# Side-chain requirements of a nanobody against an AsnC family regulator

The target was an AsnC family transcriptional regulator from Actinomycetota, possibly a single domain of it: MITGYRATVDLRALNRPVQALLAVRIRPPSREVIEGFKTYLMTLPEVLSVYVVAGSDDFLVHVAVPDVDRLHAFLMDRFSGRREVVDFRSSIIYQHVAGEAIAPLE

The starting binder was a nanobody (VHH) of 118 residues: QVQLQESGGGLVQAGGSLRLSCAGSGRIDDSYAMAWFRQAPGKEREFVSSINWGSGYTVYRDSVKGRFTIARDNAANAVYLQMNSLKPEDTAVYYCAARDFRRGKLYWGQGTQVTVSS

Predicted structure:
């Protein structure tokens, strides 16, 4: 069952070749705070996708920026001062490999 | 481990100038950025300016561009905020912050009060 179609975008052509994954911990992890932070993240042009997760972190955020300087400035500007953000870590993505086929599992 | 101590806050008339200093202790290297935040009574803490420790790349909140200048002194392990053309809305406690992007650790100073009278 296909639910939609998407174009693959060349991030280098958009001057966004540096990608990072942000692991963010929120307090309190209530529905209201989670929804508010999710809404905030969706306003940020650097953000490619947002995952609301369970575990030691509450969000995984995929971002793309022009370079490491811009990544650090973005994180300082948009994350470090938010009262609901307890901490976060960033990992620069060197490689992404997508799976080939999507099929049912038994 | 990084410890931060702000100084230079005080009372100033609107249109005046003030220079904040933040002295860091511990090792601060090229994986760090330093920043100034501020918090007015009853308001959320807000970003003011940052500087990447290695490259010197700077960012400013729109409302302070052209009036505030952030600078670093790597030898003194310090960051400064020169505040010119001060307005009553700049009144806040100003906090120095340092972030290690390799480890993700964020450090805060104790804050220094800036009061701009009309």
């Amino acid at each position: 069952m296909i639910t939609g179609y998407r174009a693959t975008v060349d991030l280098r052509a958009l001057n966004r070749p540096v990608q990072a994954l942000l692991a963010v911990r929120i307090r309190p992890p209530s529905r209201e705070v989670i929804e508010g932070f999710k809404t905030y993240l969706m306003t940020l042009p650097e953000v490619l996708s947002v995952y609301v997760v369970a575990g030691s972190d509450d969000f995984l955020v995929h971002v793309a920026v022009p370079d490491v300087d811009r990544l650090h400035a973005f994180l300082m500007d948009r994350f470090s001062g938010r009262r609901e953000v307890v901490d976060f870590r960033s990992s620069i993505i060197y490689q992404h490999v997508a799976g080939e086929a999507i099929a049912p599992l038994e | 481990q990084v410890q931060l101590q702000e100084s230079g806050g005080g009372l100033v008339q609107a249109g005046g100038s003030l220079r904040l200093s933040c002295a860091g202790s511990g090792r601060i290297d090229d994986s760090y950025a330093m920043a100034w935040f501020r918090q007015a009574p009853g308001k959320e803490r807000e970003f003011v300016s940052s500087i990447n420790w290695g490259s010197g790349y700077t960012v400013y909140r729109d409302s302070v561009k052209g009036r505030f200048t952030i600078a670093r002194d790597n030898a003194a392990n310090a960051v400064y905020l020169q505040m010119n053309s001060l307005k009553p809305e700049d009144t806040a406690v100003y906090y120095c912050a340092a972030r290690d992007f390799r480890r993700g650790k964020l450090y805060w100073g104790q804050g220094t009060q800036v009061t701009v009278s009309s």

The site on the target comprised a helical stretch from Asp69 to Asp77, the loop residues Ser80, Gly81 and Arg83, and the strand residues Phe88 and Ser90. The binder's CDR2 lay along the helix, its CDR3 reached across to the strand, and its framework met the helix and loop. Residues are numbered sequentially along each chain, not by an antibody convention.

Every structure and outcome was computed, and no binding was measured. Each trial mutated the best design so far, the incumbent, and was compared with it.

## Trial 1

Binder Ser50 was mutated to Arg, Ser55 to Ala and Val59 to Arg. On the target, Ser50 had touched Met76, Ser55 had hydrogen-bonded to Asp69, and Val59 had rested against Ala73. The predicted effect was strongly negative, and the binder could not be placed reliably. Crowding by the arginines or loss of the Ser55 hydroxyl may have been responsible.

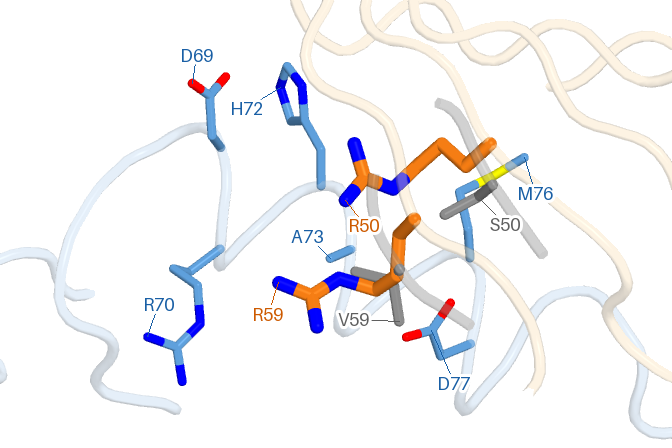
Binder Ser50 to Arg and Val59 to Arg (old side chains gray, new orange) near target Asp69, Ala73 and Met76 (blue). Dashes in these pictures mark polar contacts in a single prediction; the text follows the consensus of the predictions, so the two can differ.

## Trial 2

Binder Arg99, which touched target Met76 and Phe88 and hydrogen-bonded to the Phe88 backbone, became Met. This had a negative predicted effect. Methionine kept the packing and added target Leu75, but its side chain cannot donate a hydrogen bond, and that loss probably outweighed the gain.

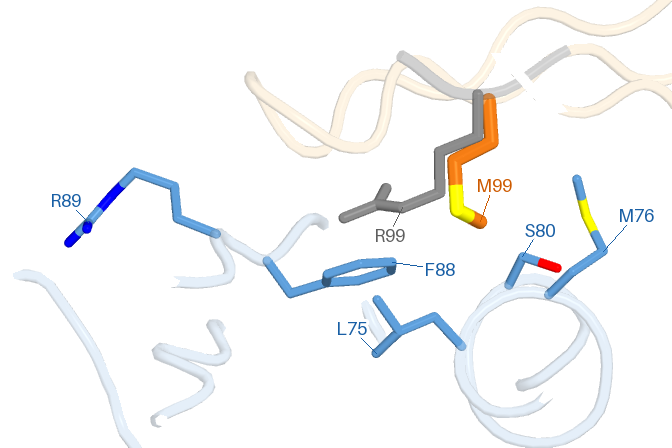
Binder Arg99 to Met beside target Leu75, Met76 and Phe88.

## Trial 3

The binder mutations were Ser50 to Lys, Asn52 to Asp and Gly104 to Leu. Ser50 had touched target Met76, Asn52 had hydrogen-bonded to the side chain and backbone of target Asp69, and Gly104 had grazed target Phe88. Together they had a strongly negative predicted effect, leaving no dependable complex. Repulsion between Asp52 and Asp69 was plausible, although added bulk at the other positions could also have contributed.

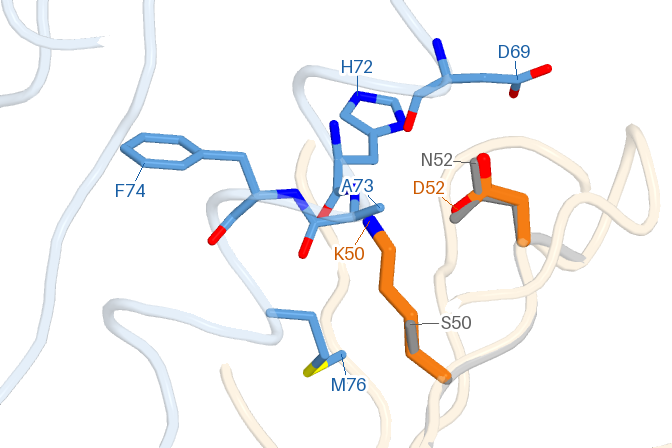
Binder Asn52 to Asp and Ser50 to Lys, overlaid on the incumbent's pose, near target Asp69 and Met76.

## Trial 4

In CDR3, binder Leu106, which lay against target Ser80, was mutated to Met. The predicted effect was positive, and the variant became the incumbent. Met106 reached target Met76 as well as Ser80. Binder Phe101 also gained contact with Met76, while binder Ala35 and Phe37 ceased to pack against it. The longer, unbranched side chain probably fitted better around the target methionine.

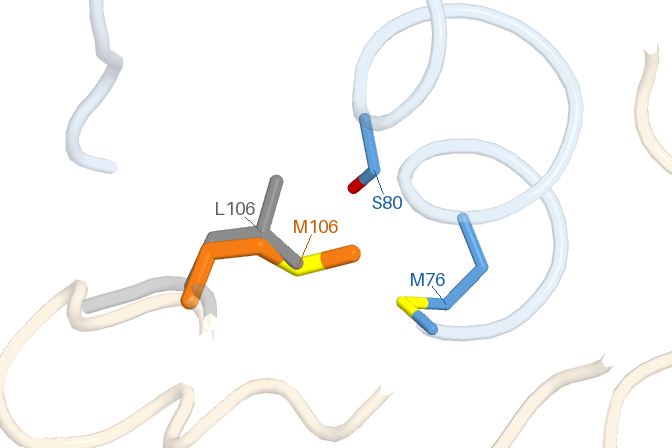
Binder Leu106 to Met beside target Met76 and Ser80.

## Trial 5

Binder Arg99, still touching target Met76 and Phe88 and bonded to the latter's backbone, was changed to Lys. The mutation was carried forward, its predicted effect being positive. Lysine made the same contacts, so these did not explain the gain, though a slimmer hydrogen-bond donor may have been easier to accommodate.

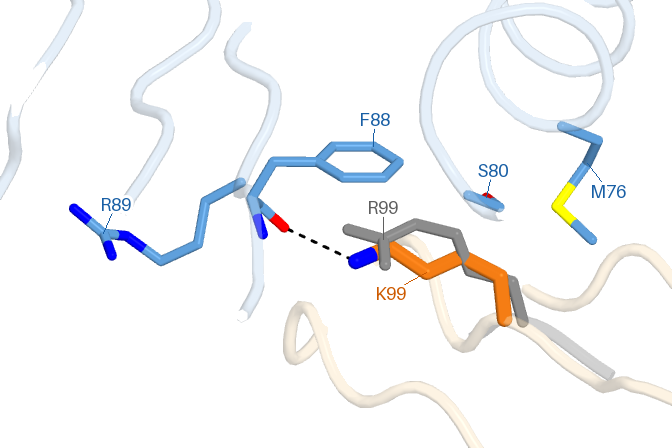
Binder Arg99 to Lys beside target Met76 and Phe88.

## Trial 6

Binder Ala35, a CDR1 residue now only brushing target Met76, became Thr. The predicted effect was strongly negative. Thr35 made fuller contact with Met76, but binder Met106 lost target Ser80. A branched, partly polar side chain may have disturbed the neighbouring packing.

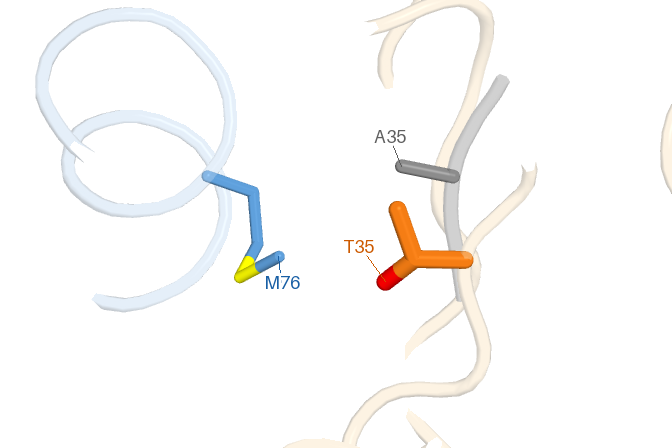
Binder Ala35 to Thr beside target Met76.

## Trial 7

This trial combined binder Ser55 to Glu, Tyr57 to Leu and Phe101 to Asn. On the target, Ser55 had bonded to Asp69, Tyr57 had covered Asp69, Arg70 and Ala73, and Phe101 had touched His72, Leu75, Met76 and Phe88. A large negative effect was predicted, with no credible binding mode. Removing the aromatic rings and placing an acid near Asp69 were both likely costs, but could not be separated.

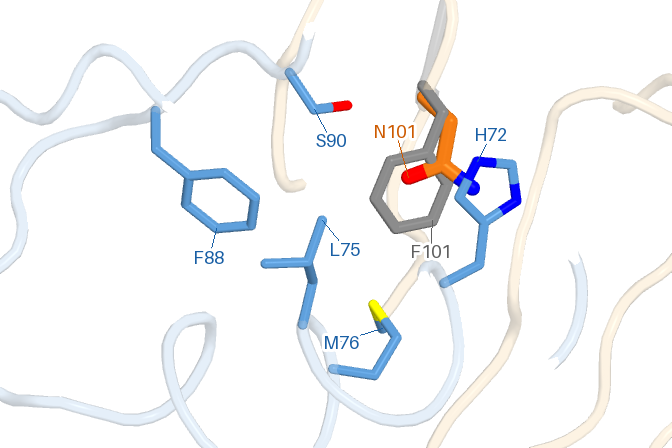
Binder Phe101 to Asn, overlaid on the incumbent's pose, among target His72, Leu75, Met76 and Phe88.

## Trial 8

Binder Ala35 was mutated to Pro, Asn52 to Glu and Tyr57 to Leu. Ala35 had grazed target Met76, Asn52 had bonded to target Asp69, and Tyr57 had lain over target Asp69, Arg70 and Ala73. The predicted effect was strongly negative, and the binder's position became uncertain. Backbone strain from proline, repulsion from Asp69 and loss of the ring were all possible causes.

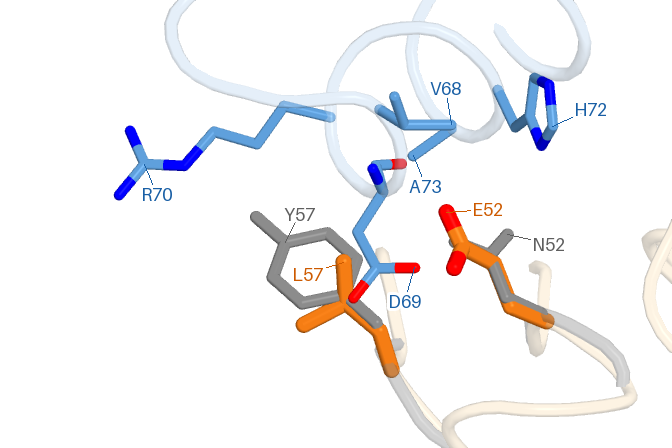
Binder Tyr57 to Leu and Asn52 to Glu, overlaid on the incumbent's pose, near target Asp69, Arg70 and Ala73.

## Trial 9

Binder Asn52, hydrogen-bonded to the side chain and backbone of target Asp69, became Ser. The predicted effect was about neutral, and the incumbent stayed. Serine kept only the side-chain bond. Target Met76 gained contact with binder Met106 but lost binder Ala33 and Ser50, and binder Tyr57 left target Ala73. The backbone bond therefore appeared dispensable.

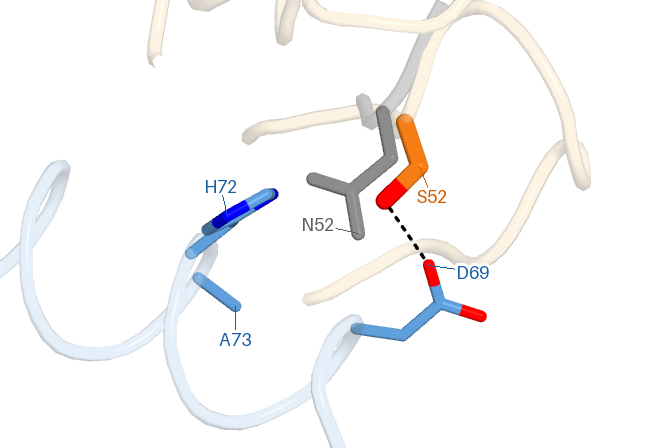
Binder Asn52 to Ser near target Asp69, His72 and Ala73.

## Trial 10

Binder Arg102, a CDR3 residue without persistent target contact, was mutated to Asp. The predicted effect proved strongly negative. Aspartate made no lasting contact either, so the contacts offered no explanation. The charge reversal may have altered the loop's conformation or its longer-range electrostatics.

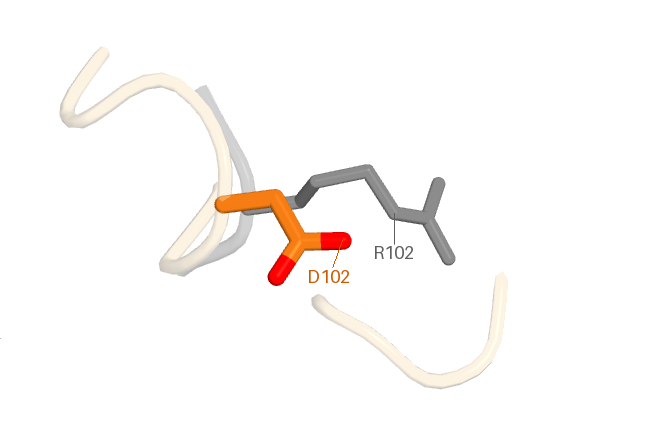
Binder Arg102 to Asp, with no target residue close enough to be drawn.

## Trial 11

Binder Phe101, set against target His72, Leu75, Met76 and Phe88, became Tyr. The added hydroxyl had a strongly negative predicted effect. Tyr101 hydrogen-bonded to the backbones of His72 and Met76 but packed only against His72 and Leu75, while binder Ala35 replaced Ala33 against Met76. The new bonds apparently did not repay the lost nonpolar contact or the cost of burying a polar group.

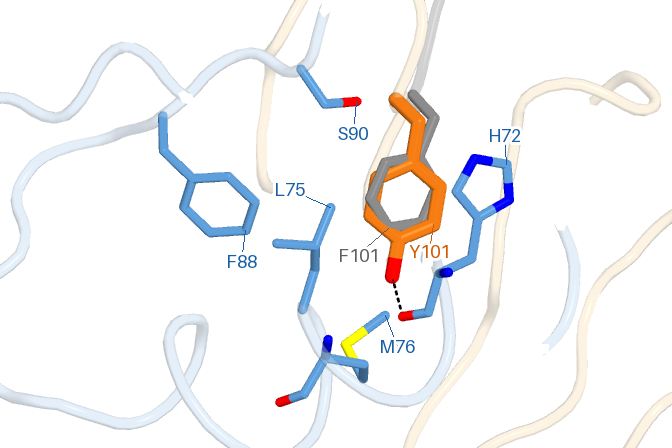
Binder Phe101 to Tyr among target His72, Leu75, Met76 and Phe88.

## Trial 12

Binder Asn52, a hydrogen-bond partner of target Asp69, was changed to Tyr. The predicted effect was strongly negative, and no trustworthy arrangement of the chains emerged. The large, rigid ring probably could not fit so close to the helix.

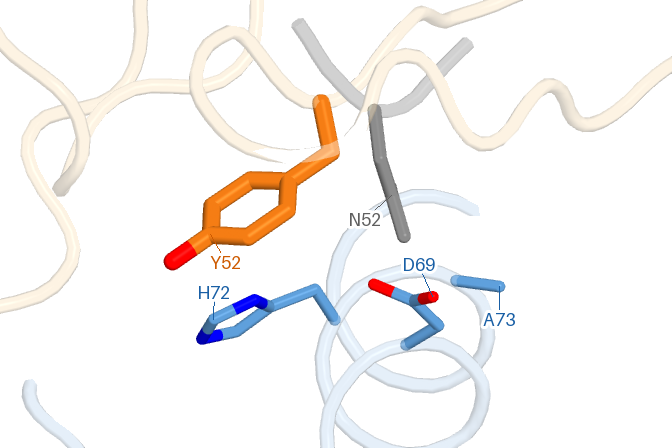
Binder Asn52 to Tyr, overlaid on the incumbent's pose, near target Asp69, His72 and Ala73.

## Trial 13

The binder mutations were Ala33 to Ser, Ser50 to Asn and Asn52 to Ser. Ala33 and Ser50 had touched target Met76, and Asn52 had bonded to target Asp69. With a positive predicted effect, all three entered the incumbent. Asn50 lay against Met76, Ser52 bonded to Asp69, and Ser33 only skimmed target His72 and Met76. Binder Met106 gained contact with Met76, while binder Tyr57 lost target Ala73. Ser52 alone had been neutral, suggesting that the gain involved one or both of the other mutations.

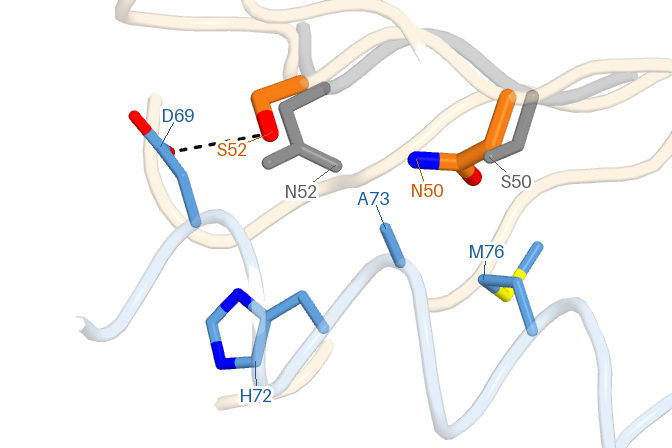
Binder Asn52 to Ser and Ser50 to Asn near target Asp69 and Met76.

## Trial 14

Binder Tyr57, resting on target Asp69 and Arg70, was mutated to Phe. The predicted effect was essentially nil, so tyrosine was retained. Phenylalanine touched the same residues, which suggested that the ring mattered more than its hydroxyl.

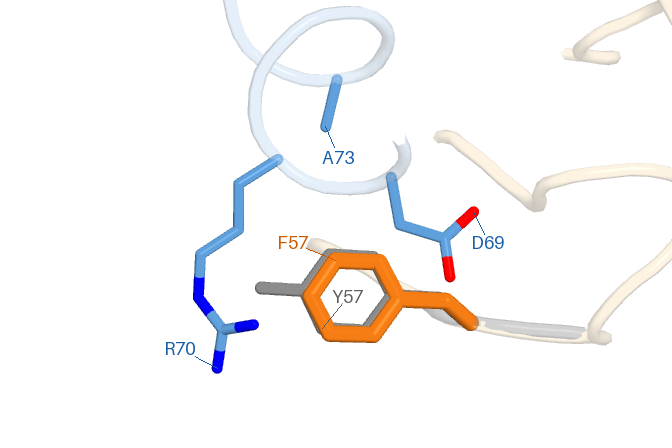
Binder Tyr57 to Phe beside target Asp69, Arg70 and Ala73.

## Trial 15

Binder Asn50 was changed to Ser, Gly54 to Ser and Lys99 to Leu. Asn50 had touched target Met76, Gly54 had lacked a regular partner, and Lys99 had contacted Met76 and target Phe88, bonding to the latter's backbone. The combination had a large negative predicted effect. Leu99 kept the packing without the bond, Ser50 scarcely reached the helix, and Ser54 stayed unengaged. Binder Phe101 lost Met76, although binder Tyr57 gained a hydrogen bond to target Arg70. The missing backbone bond probably contributed, as in trial 2.

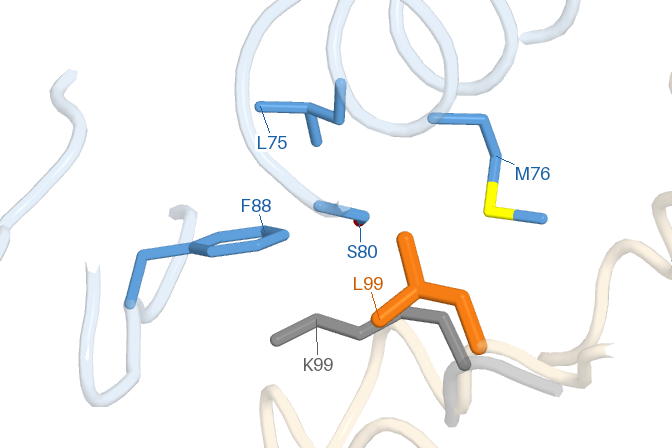
Binder Lys99 to Leu near target Leu75, Met76 and Phe88.

## Trial 16

Binder Ser52, hydrogen-bonded to target Asp69, became Arg. The predicted effect was negative. Arg52 formed a salt bridge with Asp69 and a hydrogen bond to target His72, and lay against both, so the contacts alone did not explain the decline. Confining and desolvating a long, charged side chain may have cost more than these interactions returned.

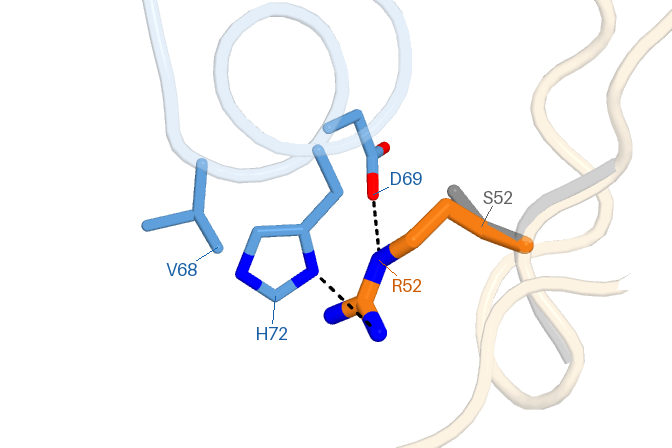
Binder Ser52 to Arg near target Val68, Asp69 and His72.

## Trial 17

This trial joined binder Asn50 to Ser, Lys99 to Tyr and Arg102 to Ser. Asn50 and Lys99 had touched target Met76, Lys99 had also held target Phe88, and Arg102 had made no stable contact. A strongly negative effect was predicted. Tyr99 preserved the packing and backbone bond, Ser50 only grazed Met76, Ser102 found no partner, and binder Tyr57 gained a bond to target Arg70. The Phe88 bond was thus insufficient by itself; losing Arg102 may have mattered, but no mutation was isolated.

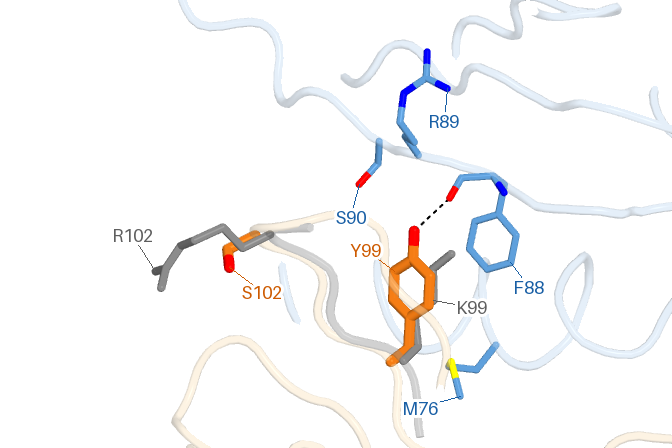
Binder Lys99 to Tyr and Arg102 to Ser, with target Met76, Phe88 and Ser90.

## Trial 18

Binder Met106, touching target Met76 and Ser80, was mutated to Glu. The predicted effect was roughly neutral, and methionine stayed. Glu106 gave up Met76 but touched and hydrogen-bonded to Ser80, while binder Trp108 gained contact with target Gly81. These gains at the loop seemed to offset the loss at the helix.

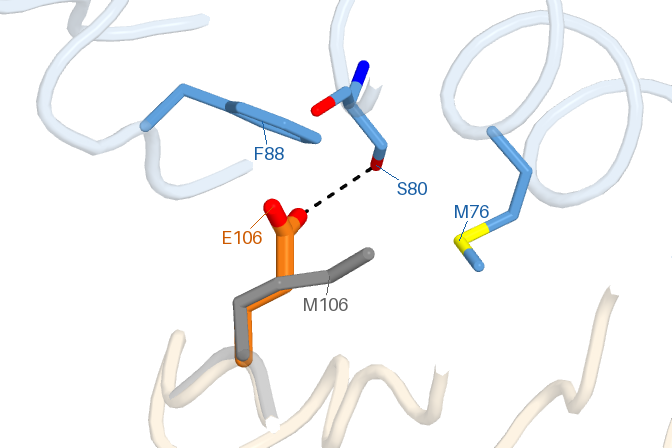
Binder Met106 to Glu near target Met76, Ser80 and Phe88.

## Trial 19

Binder Ser55, hydrogen-bonded to target Asp69, was changed to Ile. The predicted effect was strongly negative. Ile55 touched Asp69 without bonding to it, probably shielding the carboxylate from water while depriving it of a donor.

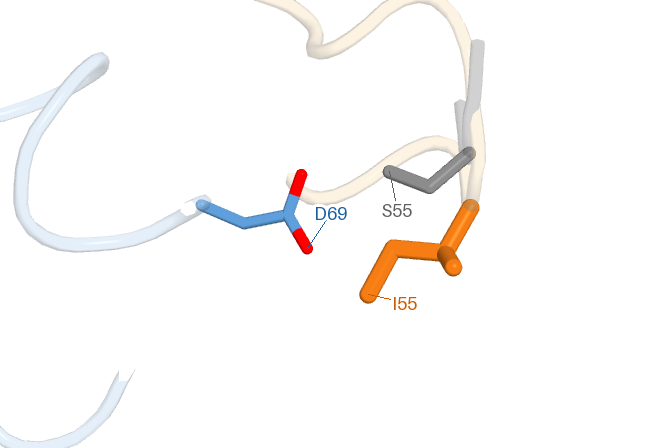
Binder Ser55 to Ile beside target Asp69.

## The final design and the target's preferences

The best design was the incumbent from trial 13: QVQLQESGGGLVQAGGSLRLSCAGSGRIDDSYSMAWFRQAPGKEREFVSNISWGSGYTVYRDSVKGRFTIARDNAANAVYLQMNSLKPEDTAVYYCAAKDFRRGKMYWGQGTQVTVSS

It carried Ala33 to Ser, Ser50 to Asn, Asn52 to Ser, Arg99 to Lys and Leu106 to Met. Relative to the start, their combined predicted effect was strongly positive, and the interface was modelled with confidence.

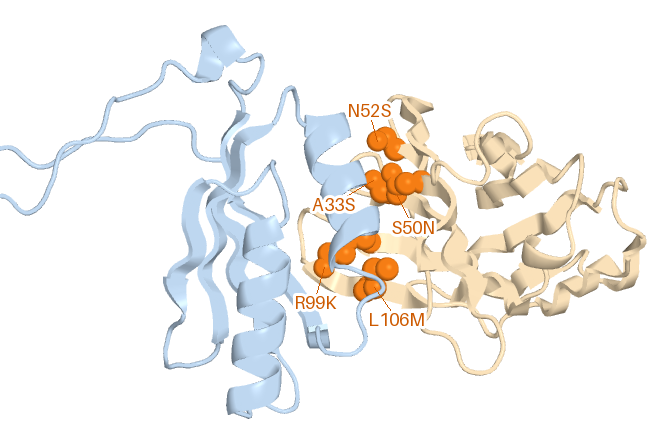
The final complex, with the target pale blue, the binder pale orange and side chains that differ from the start as orange spheres.

The predictions favored close packing around target Met76, supplied by binder Phe47, Asn50, Lys99, Phe101 and Met106. Position 101 preferred phenylalanine to tyrosine, and position 99 did best with lysine, a slender donor to the target Phe88 backbone. Position 106 accepted methionine or glutamate beside target Ser80. Binder Phe37 against the target loop and Val59 against target Ala73 extended the interface, although neither they nor Phe47 were tested individually.

At target Asp69, the predictions favored small, neutral hydrogen-bond donors, namely serine or asparagine at binder position 52 and serine at 55, with either tyrosine or phenylalanine at 57. They disfavored large residues at 52, isoleucine at 55, threonine at 35 and aspartate in place of Arg102. Acids facing Asp69 and long basic residues at binder position 50 also fared poorly, though only combined mutations tested them. Added contacts did not reliably improve predicted binding, and the mutations that were kept were modest changes in size and polarity.